Client: The target is molybdenum cofactor biosynthesis protein MoaE from Synechococcales: MRWPFCRQSPVADPSPAPRKVTATLAIALEAGPFDPFEALKSWSDGSEAPAVTHFIGRVRGWSAAGEPLAALELEHYPGMTDAQLERLAAEAAVRHGVLAVLVRHRVGKVRPGEAIVLVAVAADRRGPAQRCCQELLEALKHEAPFWKKEVRVDGNGRWVEGNTPLTERERSGTAEPQREQP

The starting design is a 94-residue minibinder: MSDELLDALQRLAFLARGEVRRAKDKYGLEEEAVEEIKEKVMAVHASFIELLEFLFSKSSEKDYEKIVEILEEIYLAIVRKIIEEVREKYRRRR

Where does it sit?

Consultant: Its first helix runs from target R87, past M80, Y77 and P145, to W147 and E161. Its second helix shares some of that surface and also covers target W159, with salt bridges to target E75 and K149. All structures and binding effects here are computed, and none is measured. Each variant is compared with the parent, meaning the best design so far.

Client: What does E35D do in the second helix?

Consultant: It performs about level with the parent in silico. The shorter aspartate keeps the salt bridge to target K149 and still hydrogen-bonds to and rests against target W159. The pose shifts, perhaps accommodating the shorter reach. E35 stays.

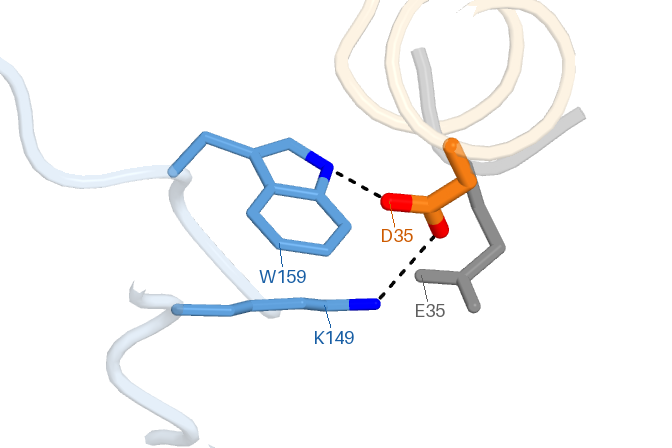
E35D beside target K149 and W159, with the old side chain gray, the new one orange and target residues blue. The close-ups each come from a single predicted structure, whose polar contacts are dashed; the text goes by what most predictions agree on, which may be fewer bonds.

Client: And E31Q, in the same helix?

Consultant: It underperforms the parent in silico by a wide margin. Binder E31 lies against target G157 and R158 and hydrogen-bonds to the backbone of W159. Glutamine is similar in size but uncharged. The variant cannot be placed reliably on the target, so there are no new contacts to explain the drop.

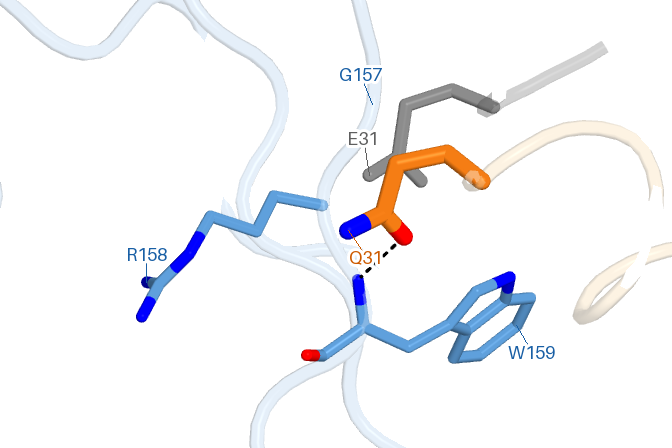
E31Q with target G157, R158 and W159.

Client: What about D3L, early in the first helix?

Consultant: This variant heavily underperforms in silico. Binder D3 forms a salt bridge with target R87, which leucine cannot make. Losing that pairing may loosen this end of the helix, though the variant has no dependable pose to confirm it.

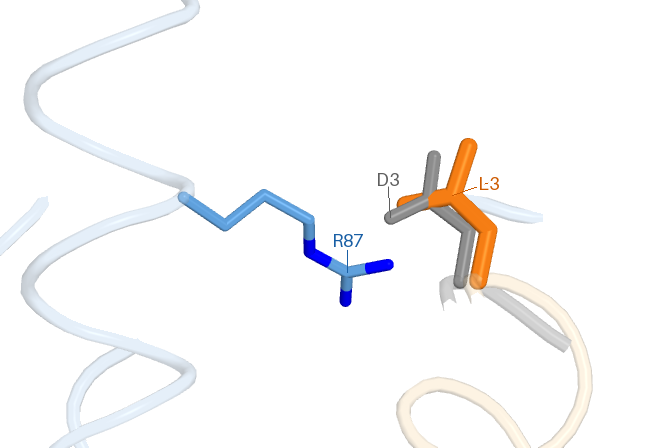
D3L near target R87, with the variant laid onto the parent's pose.

Client: How does R21F fare, farther along that helix?

Consultant: It far outperforms the parent in silico. Arginine touches only target E161, forming a salt bridge. Phenylalanine gives up the charge but lies against target W147, W159 and V160 as well as E161, and covering this largely hydrophobic patch probably outweighs an exposed ion pair. The pose also shifts: binder F14 meets target P145, and binder R17 trades its hydrogen bond with target Y77 for one with the F146 backbone. R21F is carried forward.

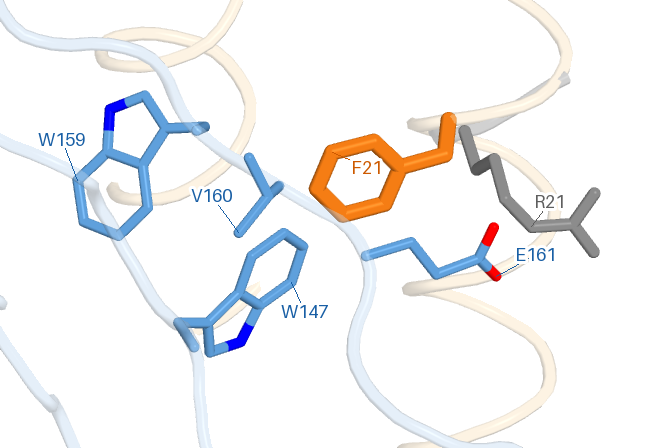
R21F with target W147, W159, V160 and E161.

Client: What happens with M1Q at the binder's tip?

Consultant: It underperforms the new parent in silico. Methionine only grazes target G79, and glutamine finds no lasting partner. Contacts rearrange nearby: some appear, but binder L6 and Q10 both lose target Q84, and Q10 also loses target M80. The cost may therefore be indirect.

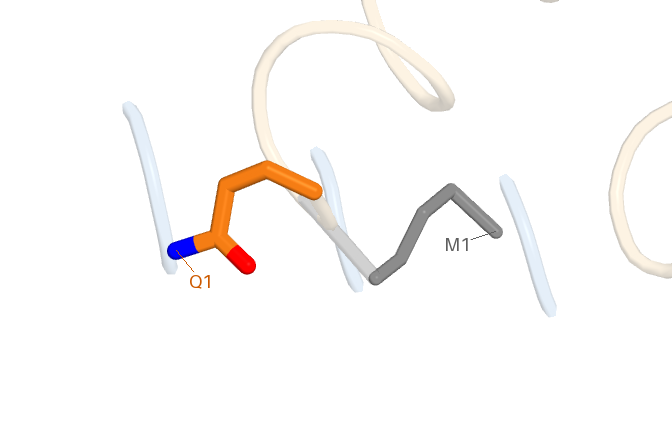
M1Q, with the parent laid onto the new pose and no target residue close enough to draw.

Client: And H45F in the second helix?

Consultant: In silico, it roughly matches the parent. Either ring sits against target Y77 and M80, so the more hydrophobic phenylalanine seems to add little to what histidine already covers. H45 stays.

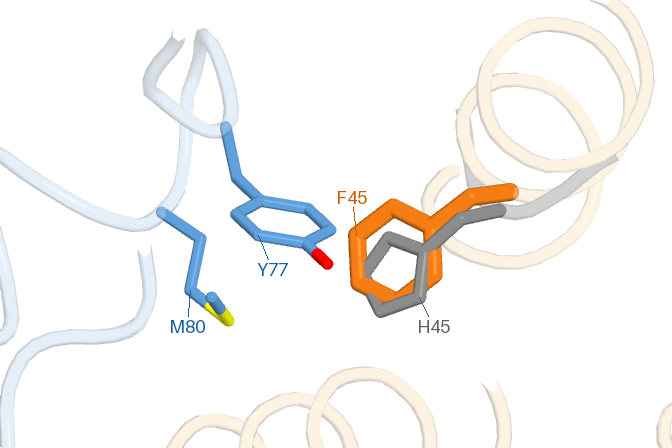
H45F with target Y77 and M80.

Client: What does S2N do?

Consultant: It makes no appreciable difference in silico and is not kept. Neither small polar residue holds a contact with the target from this loop position.

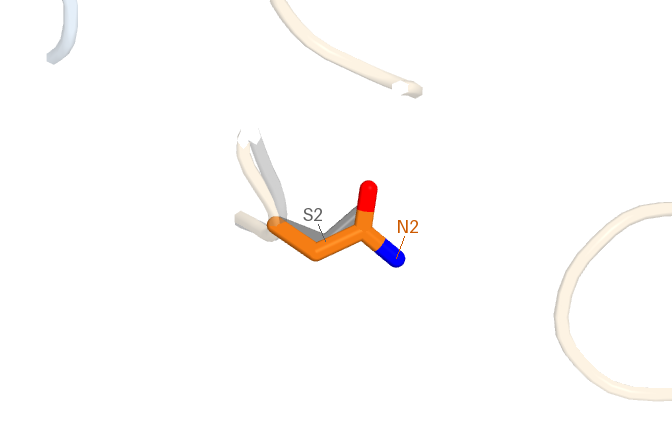
S2N, with no target residue close enough to draw.

Client: How about F21I?

Consultant: Isoleucine underperforms the parent badly in silico. It retains target E161 but loses phenylalanine's contacts with W147, W159 and V160. Being hydrophobic is apparently insufficient, as the shorter, branched side chain lacks the ring's reach and flat face.

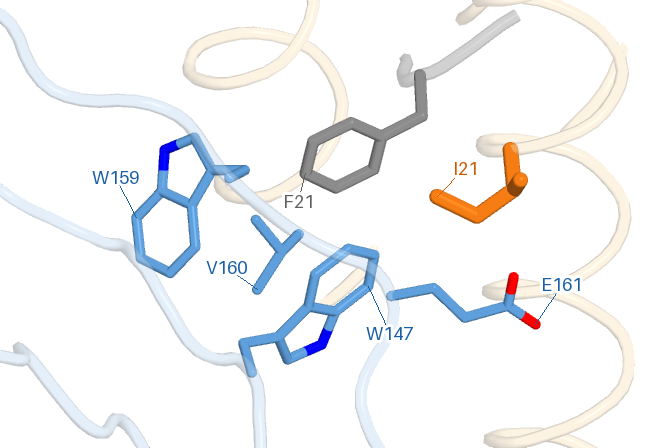
F21I with target W147, W159, V160 and E161.

Client: And E50D in the second helix?

Consultant: The variant is about even with the parent in silico. The edit preserves the charge, and neither acid steadily engages the target. E50 stays.

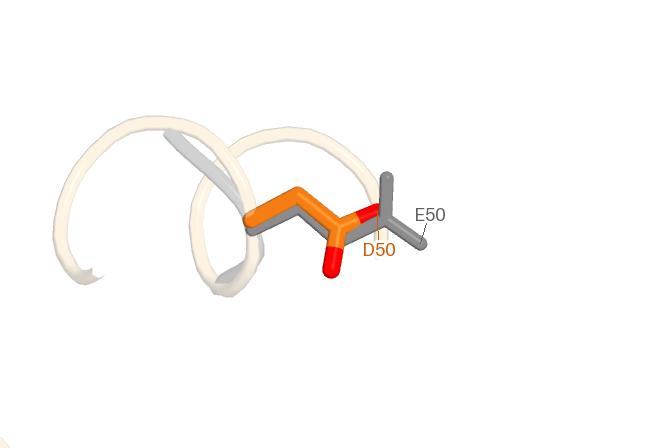
E50D, with the parent laid onto the new pose and no target residue close enough to draw.

Client: What comes of F21S?

Consultant: It underperforms sharply in silico. Serine touches and hydrogen-bonds to target E161, but loses the ring's contacts with both tryptophans and V160. The pose shifts, and binder F14 and R17 lose target P165 and N163, respectively. The new polar bond seems a poor exchange for that packing.

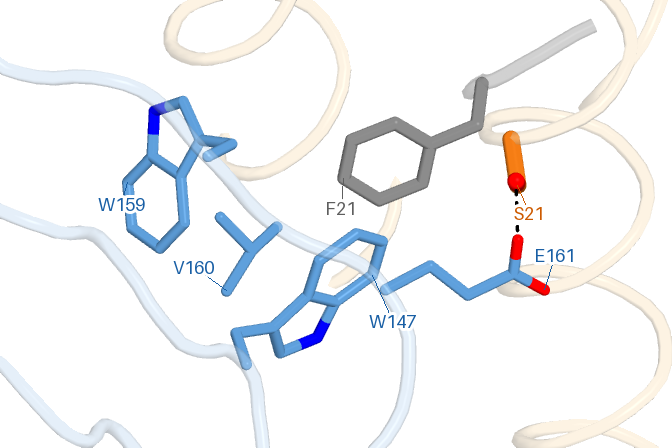
F21S with target W147, W159, V160 and E161.

Client: And F21W?

Consultant: Tryptophan underperforms the parent in silico, though less severely than isoleucine or serine. It keeps target W159, V160 and E161 but misses W147. The larger ring system may be unable to settle where phenylalanine does.

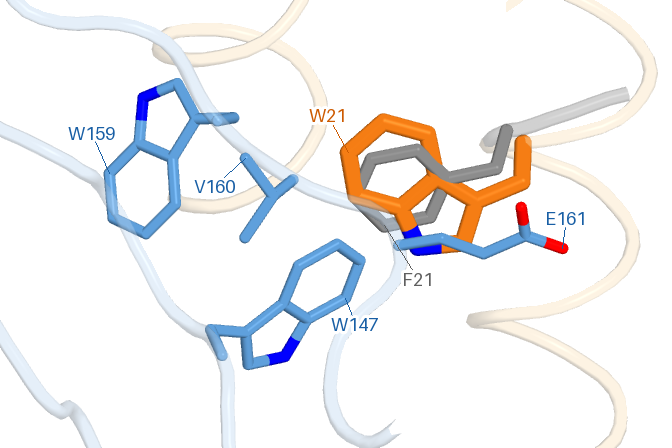
F21W with target W147, W159, V160 and E161.

Client: What about K24W, one helical turn along?

Consultant: In silico, it greatly underperforms the parent. Lysine donates a hydrogen bond to the backbone of target W159, whereas tryptophan merely brushes that residue. Binder E31 also loses its bond to that backbone and its contact with target R158, while gaining a salt bridge to target K149. The bulky ring probably disrupts the polar contacts along this strand.

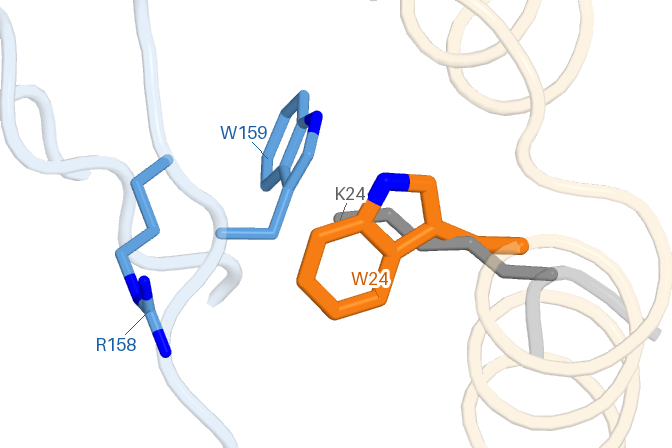
K24W with target R158 and W159.

Client: How does M42H do in the second helix?

Consultant: It underperforms by a large margin in silico. Methionine spans target Y77 and W147, while histidine reaches only Y77. A flexible, nonpolar chain appears to suit the space between these aromatics better than a more rigid, polar ring.

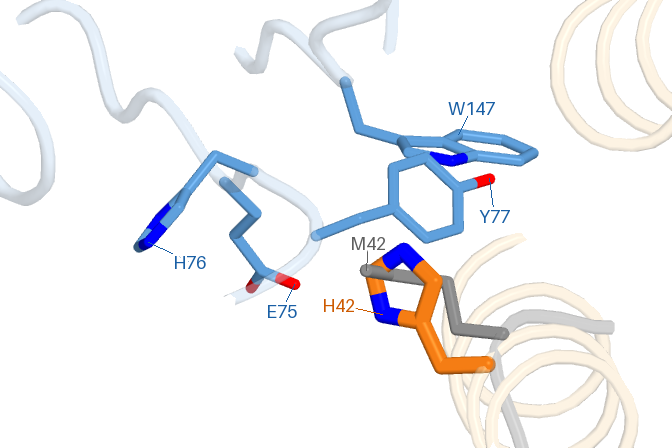
M42H with target E75, H76, Y77 and W147.

Client: And F21N?

Consultant: This variant far underperforms the parent in silico. No trustworthy pose emerges, so its contacts are unknown. A small amide presumably cannot replace the phenyl ring against target W147, W159 and V160. F21 stays.

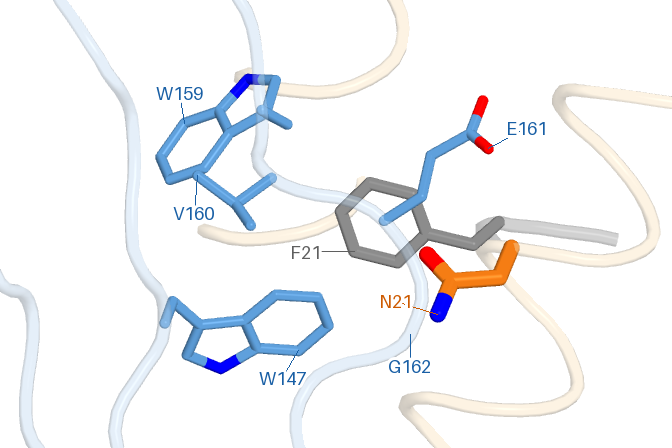
F21N with target W147, W159, V160, E161 and G162.

Client: What does F14S do, midway along the first helix?

Consultant: It comes out about level in silico. Phenylalanine lies against target E143, P145 and P165, and serine keeps none of these. Binder R17 also exchanges its bonds to the target backbone at F146 and N163 for one to Y77. The contacts do not explain why so much change costs so little. The parent keeps F14.

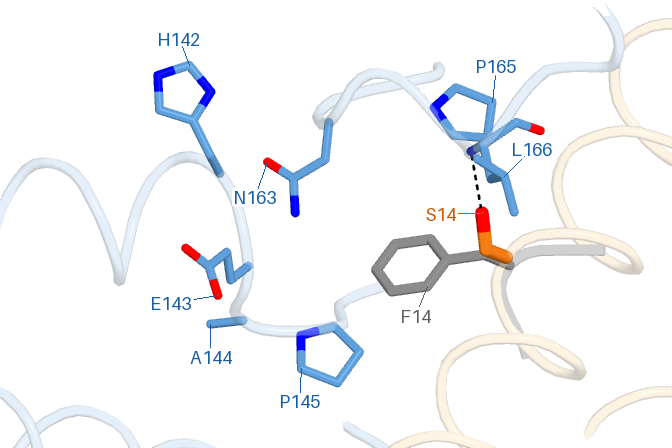
F14S with nearby target residues including E143, P145, N163 and P165.

Client: And Q10V, in the same helix?

Consultant: Valine outperforms the parent in silico. Glutamine touches target M80, Q84 and P145 and hydrogen-bonds to the E143 backbone, while valine keeps only M80 and Q84. A compact nonpolar group may suit the surface by M80, with no amide to strip of water. Binder R17 also gains a hydrogen bond to the backbone of target E161, which could contribute. Q10V joins R21F in the parent.

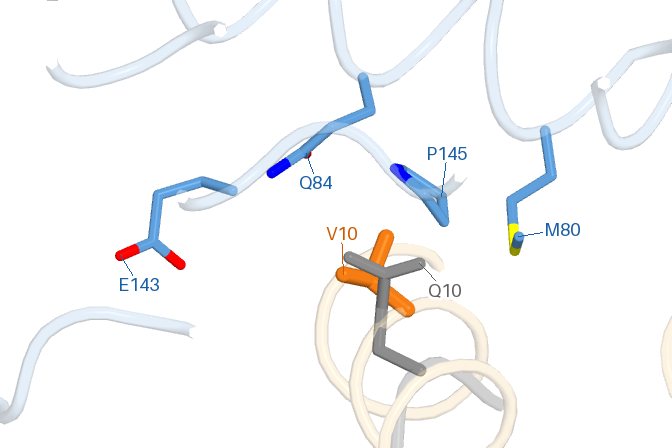
Q10V with target M80, Q84, E143 and P145.

Client: What happens with E31A?

Consultant: Performance is essentially unchanged in silico. Glutamate touches target R158 and bonds to the W159 backbone, while alanine only skims G157 and W159. Binder K24 loses its bond to that backbone too. These bonds and the acid thus seem dispensable in this parent, so lost charge alone is a doubtful explanation for E31Q, as are lost bonds alone for K24W. E31 stays.

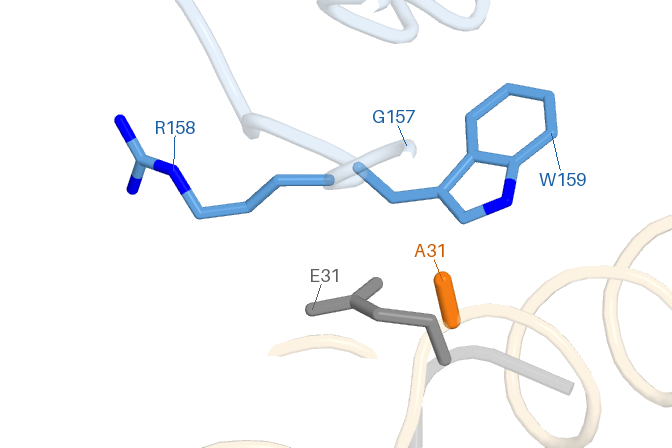
E31A with target G157, R158 and W159.

Client: And E72Y in the third helix?

Consultant: It roughly ties with the parent in silico and is not carried forward. The pose shifts, but neither glutamate nor tyrosine makes a persistent contact with the target.

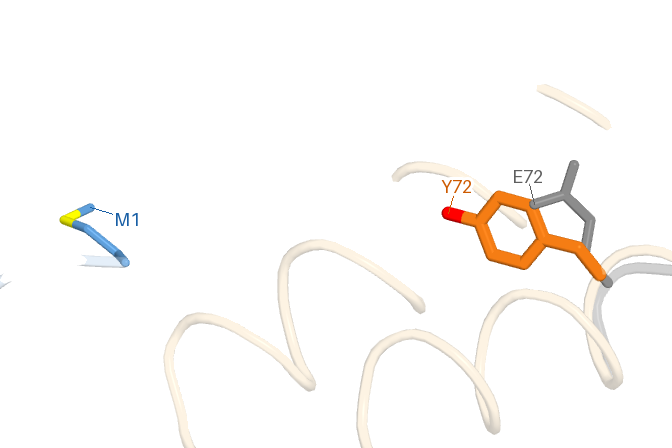
E72Y with target M1.

Client: Which design is best overall?

Consultant: The one carrying R21F and Q10V, which far outperforms the starting design in silico and has a confidently predicted interface. Its sequence is: MSDELLDALVRLAFLARGEVFRAKDKYGLEEEAVEEIKEKVMAVHASFIELLEFLFSKSSEKDYEKIVEILEEIYLAIVRKIIEEVREKYRRRR

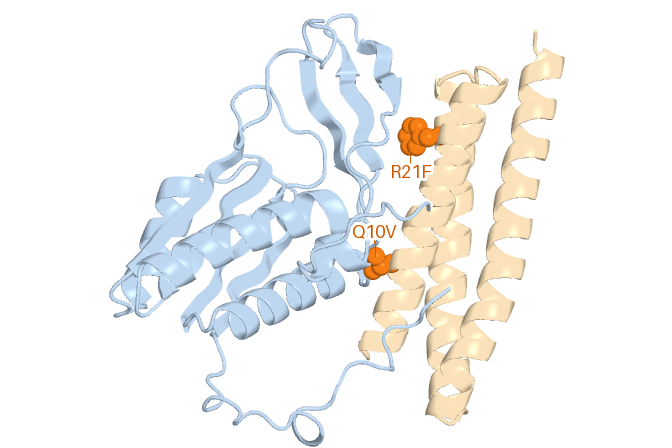
The final complex, with the target pale blue, the binder pale orange and the changed side chains, V10 and F21, as orange spheres.

Client: What does this target want from a binder?

Consultant: The predictions favor well-fitted nonpolar side chains over its aromatic surface. The clearest preference is phenylalanine at binder position 21, against target W147, W159 and V160. Tryptophan fares worse there, and arginine, isoleucine, serine and asparagine far worse. They also favor methionine over histidine at binder position 42, spanning target Y77 and W147, and valine over glutamine at binder position 10, beside target M80.

At the edges, they favor keeping binder D3 paired with target R87, and binder K24 by the target W159 backbone. Binder D7, E35 and K38 supply further modelled salt bridges, and binder R17 bonds to the target backbone, though no variant removes those charges.

Binder positions 2, 14, 35, 45, 50 and 72 tolerate the edits tried without predicted gain, and position 31 accepts alanine. Beyond the central packing positions, the predictions argue against leucine at binder position 3, a bulky tryptophan at 24, and glutamine at 1 or 31.